# Sequence changes in a two-helix minibinder against a TetR-family regulator

The target is a putative TetR-family transcriptional regulator from Actinomycetes; proteins of this family typically bind DNA as dimers. The binder is a minibinder of 64 residues.

Target sequence: MGTRDADTGRQSIMLAVWQLIAHHGIEAVTFRRVAERAHVSVGRIQHHYGTRDALVRAACAAMIEGAHAQYQELPDDPSARLKHILLHALPDSPRARFGASVWHAYLAKSVDDAEISRLLAETKRGTEDECVRLIKLSTRPPGDIDARIAARRLLALADGLTVRVLIGDLSGREAHELLESELAALGR

Starting binder sequence: DEDEKDEYDELTKEFDNLMEEFAEARRRKSRRRRRRKDDDDDDDEDELEELLRKLWKKMLSFFV

This is the structural model for those sequences.
Amino acid sequence: MGTRDADTGRQSIMLAVWQLIAHHGIEAVTFRRVAERAHVSVGRIQHHYGTRDALVRAACAAMIEGAHAQYQELPDDPSARLKHILLHALPDSPRARFGASVWHAYLAKSVDDAEISRLLAETKRGTEDECVRLIKLSTRPPGDIDARIAARRLLALADGLTVRVLIGDLSGREAHELLESELAALGR
Amino acid sequence: DEDEKDEYDELTKEFDNLMEEFAEARRRKSRRRRRRKDDDDDDDEDELEELLRKLWKKMLSFFV
Repeated sequence: MGTRDADTGRQSIMLAVWQLIAHHGIEAVTFRRVAERAHVSVGRIQHHYGTRDALVRAACAAMIEGAHAQYQELPDDPSARLKHILLHALPDSPRARFGASVWHAYLAKSVDDAEISRLLAETKRGTEDECVRLIKLSTRPPGDIDARIAARRLLALADGLTVRVLIGDLSGREAHELLESELAALGR
Repeated sequence: DEDEKDEYDELTKEFDNLMEEFAEARRRKSRRRRRRKDDDDDDDEDELEELLRKLWKKMLSFFV
């Protein structure tokens, strides 16, 4: 009973934070606005998180933990998982744009927040390590160094294309075609 | 483009509607008329909690 209420309260607060960031930027996150969207009291949020920065950091950690959990539920097919990591991050749909927007808001915040910087860097390192594992299982390129280099190139490309799609410079289609071409070249 | 904007707005409305429904169910349970309540109110709240959990998982799938 109390555990269910605590979980739904926390989930409601985290969803409200992410919605605020995606629609209005990270500076829009205040206890008052989160309380209004989540339909909880300001006092409840302040009691559990203490400061606005702690709330913002908790939502970053929850985003990362949740993304990890969702990834683990995907079918165990290395080629499909590699495509997922590289292609489903591109903001070519409203859902992907929501996620990319929140991620890039935290990326900007990391410039002056060491905990957020650490969380994002650990996430990128883990994503690269997983890409290395998947490349070895799906394409069999020569040597571990070659797989690491390929993973870095592909992730850097996906990250750069995501920025250009977000700002309207490239279409999602153009970005998808380029990434898929690079993936196909890897399998040779 | 217009179709992507419409889908985004619908997701936002879905979130806001669910949160309002959930808040109303919580207010009803916490402050009133529990002398008139029966097990149906708990069933309604359980359904809203399940919808929130589904929305939670859906929103998490938007992140890398």

The target site is mostly helical. It has a greasy side, with L15, W18, M63, F98 and V102, and a polar, largely basic side, with R4, R37, R44, R95 and R97. D5 and E73 add negative charge, and H39 and V40 lie in a loop. The binder has two helices joined by a highly charged stretch. Structures and binding effects alike are computed, not measured: each effect is judged from a predicted complex and how well its interface scores.

The starting design has no confidently predicted placement on the target, so what its side chains touch is unknown. Each variant below is compared with the running best, which at first is this design.

## 1. E4→D

E4 sits near the start of helix 1, with no dependable contact assigned to it. Aspartate keeps the negative charge on a side chain one carbon shorter.

The predicted effect is neutral, and the running best is unchanged. D4 has no reliable placement either, so the contacts cannot explain the result. A change this conservative may simply matter little.

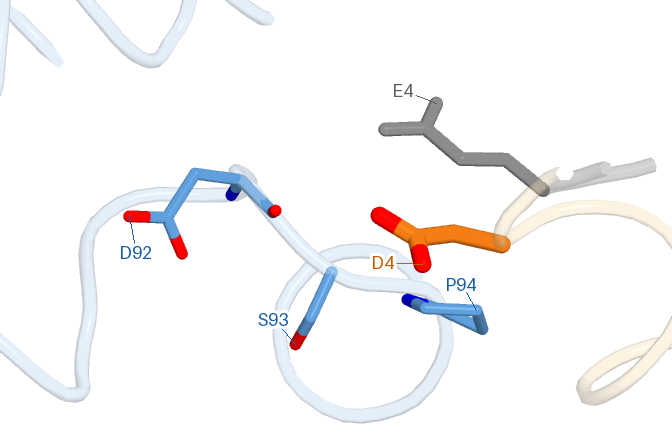
E4→D on the binder, with the old side chain in gray, the new one in orange and target residues D92, S93 and P94 in blue. Only one of the repeated predictions is pictured each time, with dashes for its possible hydrogen bonds; the text counts only contacts that most of the models share.

## 2. Y8→F

Y8 lies one helical turn after position 4, and its partners are likewise unknown. Phenylalanine keeps the aromatic ring and drops the hydroxyl.

Predicted binding stays level, and Y8 is retained. With no trustworthy pose before or after, the value of the hydroxyl remains open.

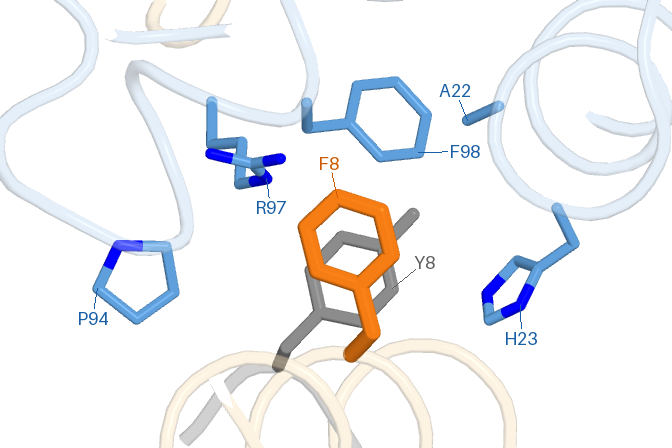
Y8→F on the binder, beside target residues A22, H23, P94, R97 and F98.

## 3. Y8→S

The same tyrosine, still without known contacts, is now replaced by serine. This is a harsher change: the ring goes, and only a small polar group remains.

Again the modelled interaction is essentially unchanged, and the starting design stays in place. Since S8 has no confident placement, this does not show that the ring is dispensable. It shows only that the prediction does not register its loss here.

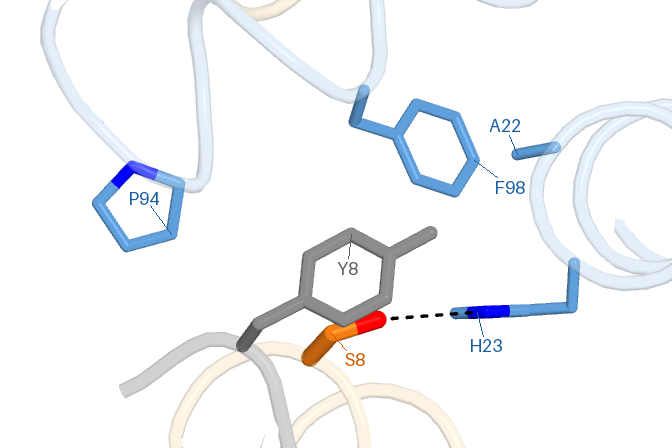
Y8→S on the binder, beside target residues A22, H23, P94 and F98.

## 4. Y8→F, R53→Y and F62→Y

Three changes come together. Y8→F returns; R53→Y, in helix 2, trades a positive charge for an aromatic ring; F62→Y, near the end of helix 2, adds a hydroxyl. None of the three old residues has an established contact.

The trio is predicted to bind about as well as the running best, which carries on. No new contact can be assigned with confidence, and opposing effects within the trio could be hidden.

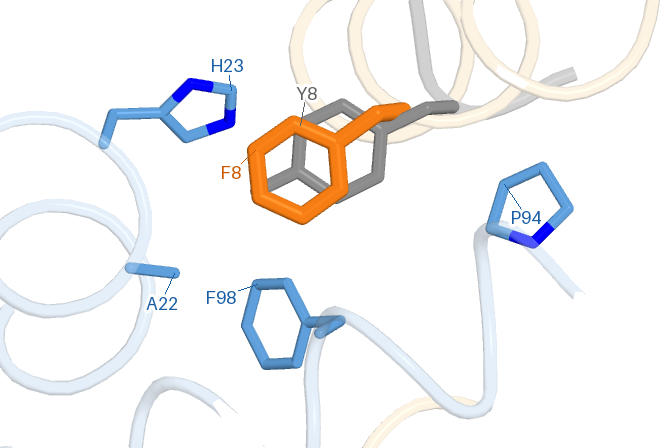
Y8→F from the triple variant, beside target residues A22, H23, P94 and F98.

## 5. F62→Y

Here the change at F62 is made alone. The old phenylalanine has no defined partner, and tyrosine preserves its ring while making the edge more polar.

There is no meaningful predicted gain or loss, so F62 remains. Y62 is not confidently placed, and the contacts offer no explanation.

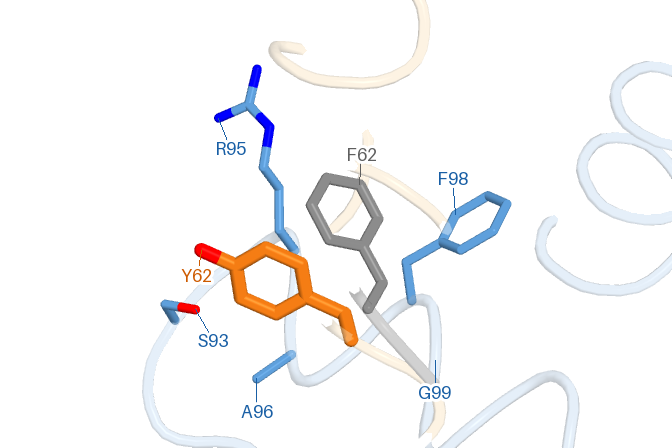
F62→Y on the binder, beside target residues S93, R95, A96, F98 and G99.

## 6. L60→Q

L60 is in helix 2, two residues before F62, and its surroundings are also unresolved. Glutamine is of similar length but swaps a greasy end for a polar amide.

The predicted effect is flat, and L60 is kept. Without a reliable pose for either side chain, the result cannot say whether the position is buried.

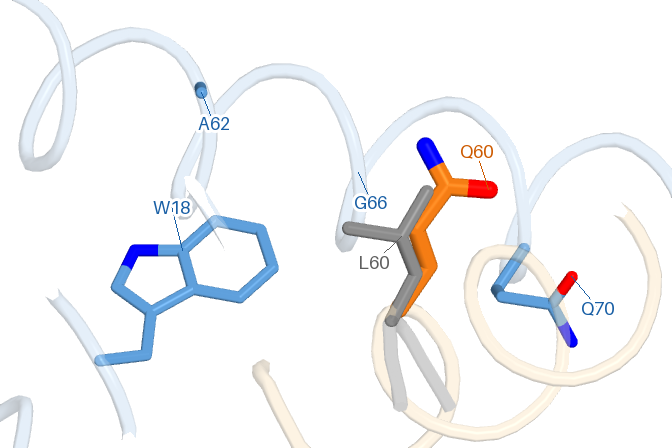
L60→Q on the binder, beside target residues W18, A62, G66 and Q70.

## 7. M19→L, F22→D and E49→Q

This variant changes two residues in helix 1 and one in helix 2. M19→L exchanges one greasy side chain for another, F22→D replaces an aromatic ring with a negative charge, and E49→Q removes a charge. The old contacts are unknown at all three positions.

The combination is predicted to impair binding, and it is set aside. None of the new residues is confidently placed. F22→D is the most drastic swap chemically, but the variant does not isolate it.

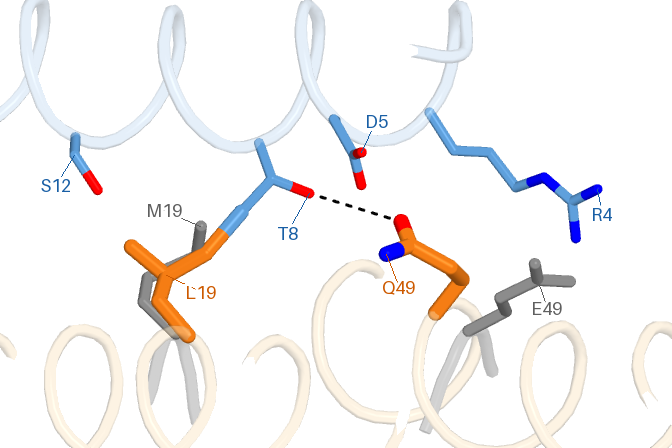
M19→L and E49→Q, with the old binder laid onto the new pose, beside target residues R4, D5, T8 and S12.

## 8. A23→L, W56→N and F63→M

A23, in helix 1, gains bulk as leucine. In helix 2, W56→N removes a large aromatic surface, and F63→M replaces a ring with a flexible chain. The running best still gives no dependable contacts for any of them.

The modelled interaction gets weaker, so all three original residues stay. The new side chains lack a confident placement too, and blame cannot be divided among them from this variant.

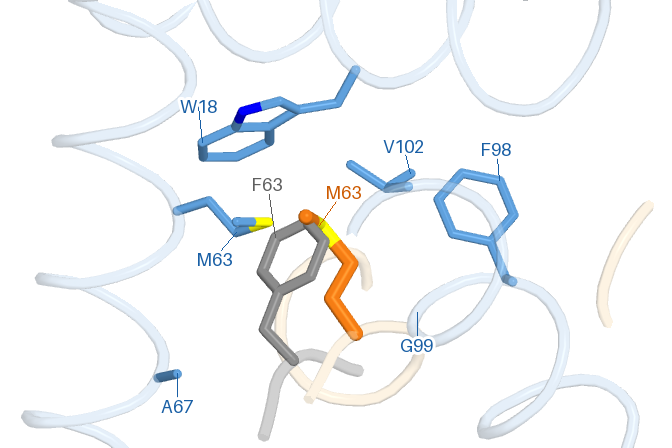
F63→M from the triple variant, beside target residues W18, M63, A67, F98, G99 and V102.

## 9. A23→L

Now the change at A23 stands alone. Alanine is small, its partners are undetermined, and leucine adds a branched, greasy side chain.

This single change is predicted to bind more weakly, and A23 is kept. L23 has no reliable contacts, but its added bulk is a plausible cause. A23→L is therefore unfavorable by itself, which leaves W56→N and F63→M from the previous variant unjudged.

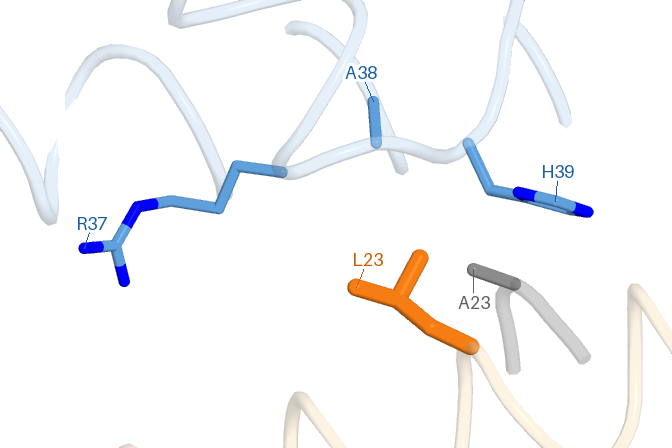
A23→L, with the old binder laid onto the new pose, beside target residues R37, A38 and H39.

## 10. T12→K

T12 is in the middle of helix 1, again with no assigned contact. Lysine is much longer and brings a positive charge.

The predicted effect is positive, and T12→K is carried forward. K12 now lies against target H23 in a confident pose. Its longer reach probably helps, since the chain can cover part of the histidine.

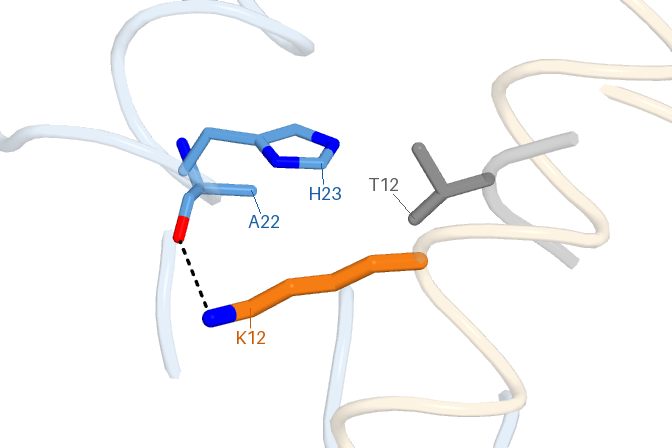
T12→K, with the old binder laid onto the new pose, beside target residues A22 and H23.

## 11. F62→M

In the running best, F62 rests against target R95 and F98, and its backbone hydrogen-bonds with that of G99. Methionine remains greasy but has no ring.

Predicted binding is much weaker, and F62 stays. The confident placement of this residue disappears along with its contacts. Loss of the flat aromatic surface beside F98 is a likely reason, and it is compatible with the neutral F62→Y, which kept the ring.

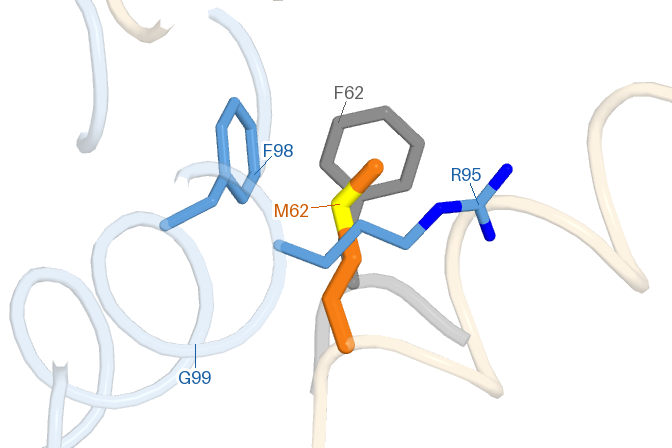
F62→M on the binder, beside target residues R95, F98 and G99.

## 12. R33→K

R33, late in helix 1, touches target M1 and forms a salt bridge with D5. Lysine keeps the positive charge on a slimmer end group.

The variant is predicted to bind far more tightly and becomes the running best. K33 holds the salt bridge to D5 but gives up M1. Elsewhere, Y8 gains P94, K12 gains F98 and A23 gains H39, while F15 loses F98, M19 loses Q19 and F22 loses L15. That mixed exchange does not account for so large a gain; what can be said is that the charge pairing with D5 survives.

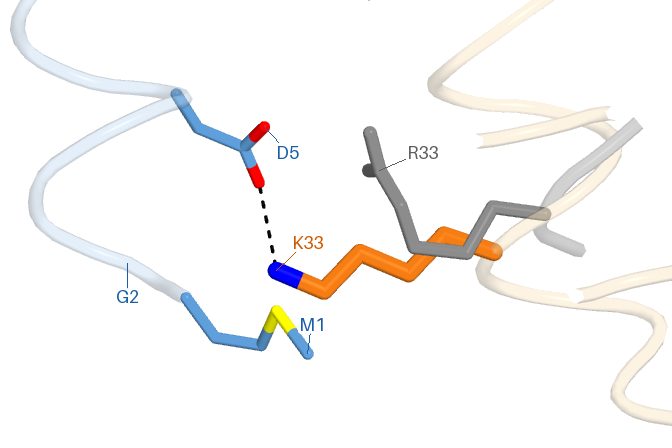
R33→K on the binder, beside target residues M1, G2 and D5.

## 13. E7→P

E7, early in helix 1, lies against target P94. Proline is compact and uncharged, and its ring restricts the backbone.

The predicted effect is negative, so E7 remains. P7 makes only slight contact with P94. Y8 also leaves P94, A23 leaves H39 and V64 leaves G66, although F15, M19 and F22 regain F98, Q19 and L15. Proline's poor fit within a helix may be what disturbs the arrangement.

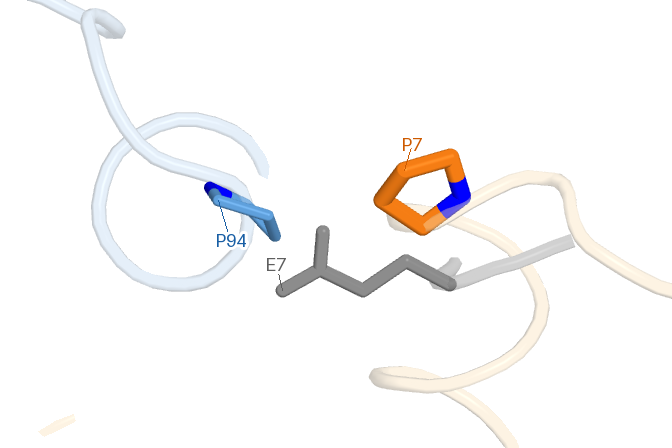
E7→P on the binder, beside target residue P94.

## 14. Y8→Q, R26→G and L60→K

Three contacting residues change at once. Y8 packs against P94, R97 and F98. R26 hydrogen-bonds to T8 and S12 and also packs on T8, though it sits near the like charge of R44. L60 covers W18 and G66. The replacements are a polar amide, a residue with no side chain and a positive charge.

The modelled interaction becomes far weaker, and the variant is dropped. None of the three positions keeps a confident contact. Removing aromatic, hydrogen-bonding and greasy groups together probably costs too much, but the share of each is unknown.

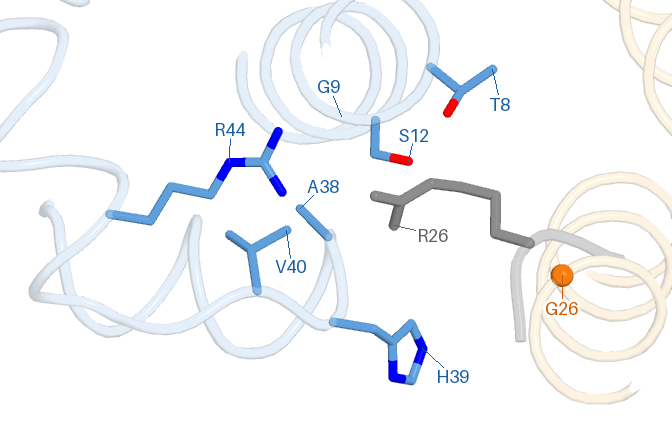
R26→G, with the variant laid onto the earlier design's pose, beside target residues T8, G9, S12, A38, H39, V40 and R44.

## 15. F63→L

F63, the last residue of helix 2, packs against W18, F98, G99 and V102 of the target. Leucine is still greasy, but smaller and not aromatic.

Made alone, this change is predicted to impair binding severely, and F63 is retained. L63 has no dependable placement. In this background, the smaller side chain may leave part of the greasy surface uncovered.

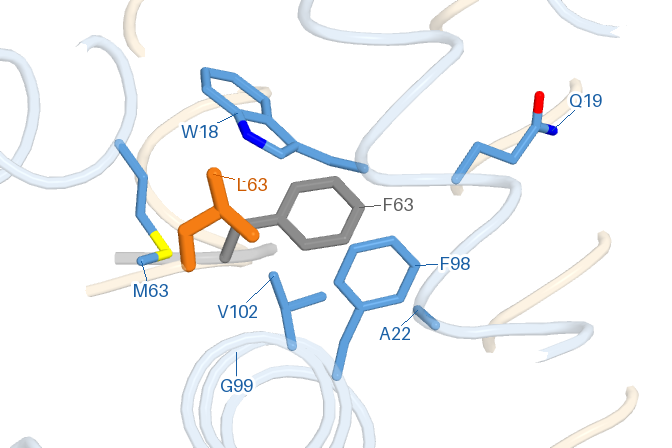
F63→L on the binder, beside target residues W18, Q19, A22, M63, F98, G99 and V102.

## 16. F22→Y

F22, in helix 1, packs on target T8, Q11 and S12. Tyrosine retains the ring and adds a hydroxyl at its tip.

Even this small addition brings a large predicted loss, and F22 stays. The confident contacts vanish. The extra polar group may be hard to accommodate where the ring packs, a reading that also suits the weaker variant containing F22→D.

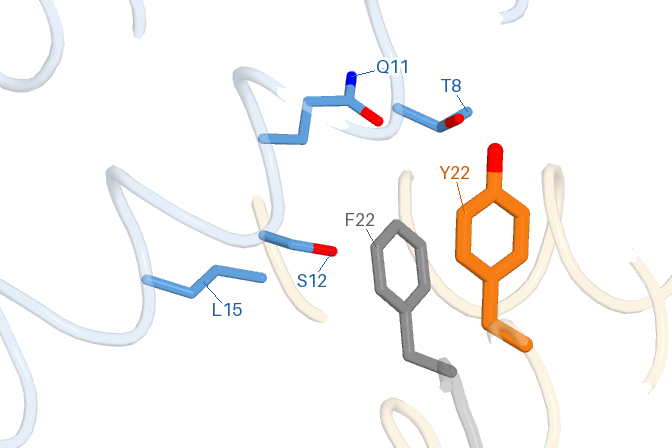
F22→Y, with the variant laid onto the earlier design's pose, beside target residues T8, Q11, S12 and L15.

## 17. L11→V, A23→V and F63→L

Two helix 1 changes accompany F63→L. L11 packs on P94, R95 and F98, A23 on H39, and F63 on W18, F98, G99 and V102. Valine is slightly smaller than leucine and larger than alanine.

Together the changes are predicted to improve binding, and all three are carried forward. V11 and V23 keep the old contacts at their positions. L63 keeps W18, F98 and V102, gains the target's M63, and makes a backbone hydrogen bond to W103. Elsewhere, Y8 hydrogen-bonds to S101, F15 packs on F98 and D16 on H23. The companion changes may let leucine fit at position 63, but the gain belongs to the trio, not to any one member.

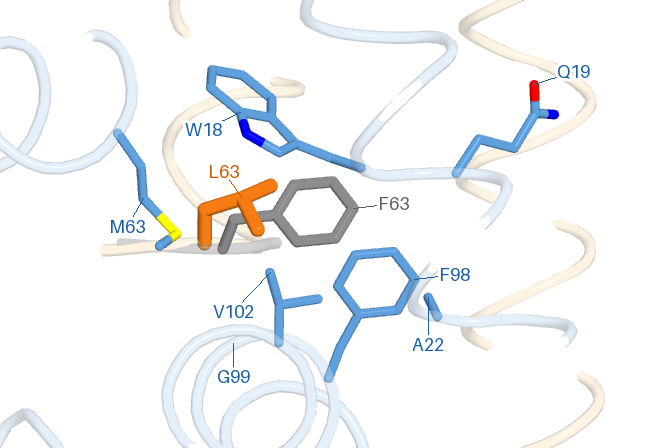
F63→L from the triple variant, beside target residues W18, Q19, A22, M63, F98, G99 and V102.

## The overall best design

The last variant is the overall best, with a large predicted improvement over the start and a confident interface. It carries L11→V, T12→K, A23→V, R33→K and F63→L.

Final binder sequence: DEDEKDEYDEVKKEFDNLMEEFVEARRRKSRRKRRRKDDDDDDDEDELEELLRKLWKKMLSFLV

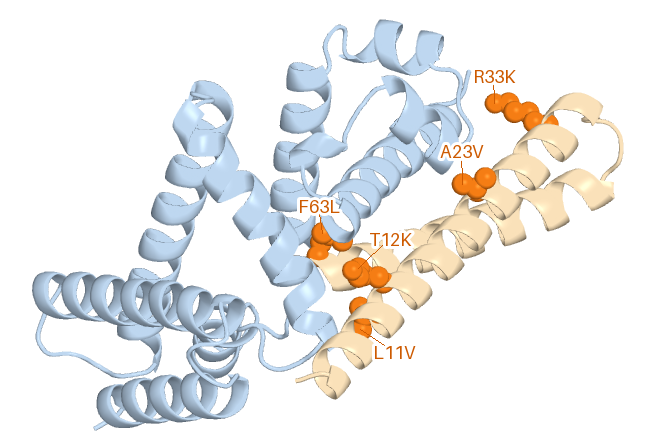
The whole final complex, with the target in pale blue, the binder in pale orange and the side chains that differ from the start as orange spheres.

## What this target wants from a binder

The predictions favor a greasy core spanning both helices. V11, F15, F62 and L63 gather around the target's F98, while W56 and L60 cover W18. M19 and F22 pack near L15 and S12. At position 62 an aromatic ring looks preferable to methionine. Position 22 favors plain phenylalanine, with tyrosine clearly disfavored. Position 63 depends on context: leucine fails alone but works beside V11 and V23.

Around this core, charge and polarity should match the target. K29 and K33 pair with D5, and K57 with E73. K12 lies along H23 and F98, D16 hydrogen-bonds to Q19 and H23, and Y8 hydrogen-bonds to S101. R26 and R53 sit near the target's R44 and R4, so more positive charge there is a risk.

The predictions advise against proline at position 7 and leucine at position 23, where valine is accepted within the final trio. Stripping Y8, R26 and L60 together is also disfavored, though the individual costs are unresolved. The neutral results at Y8, L60 and F62 came before any confident pose existed, so they are weak evidence that those positions tolerate change.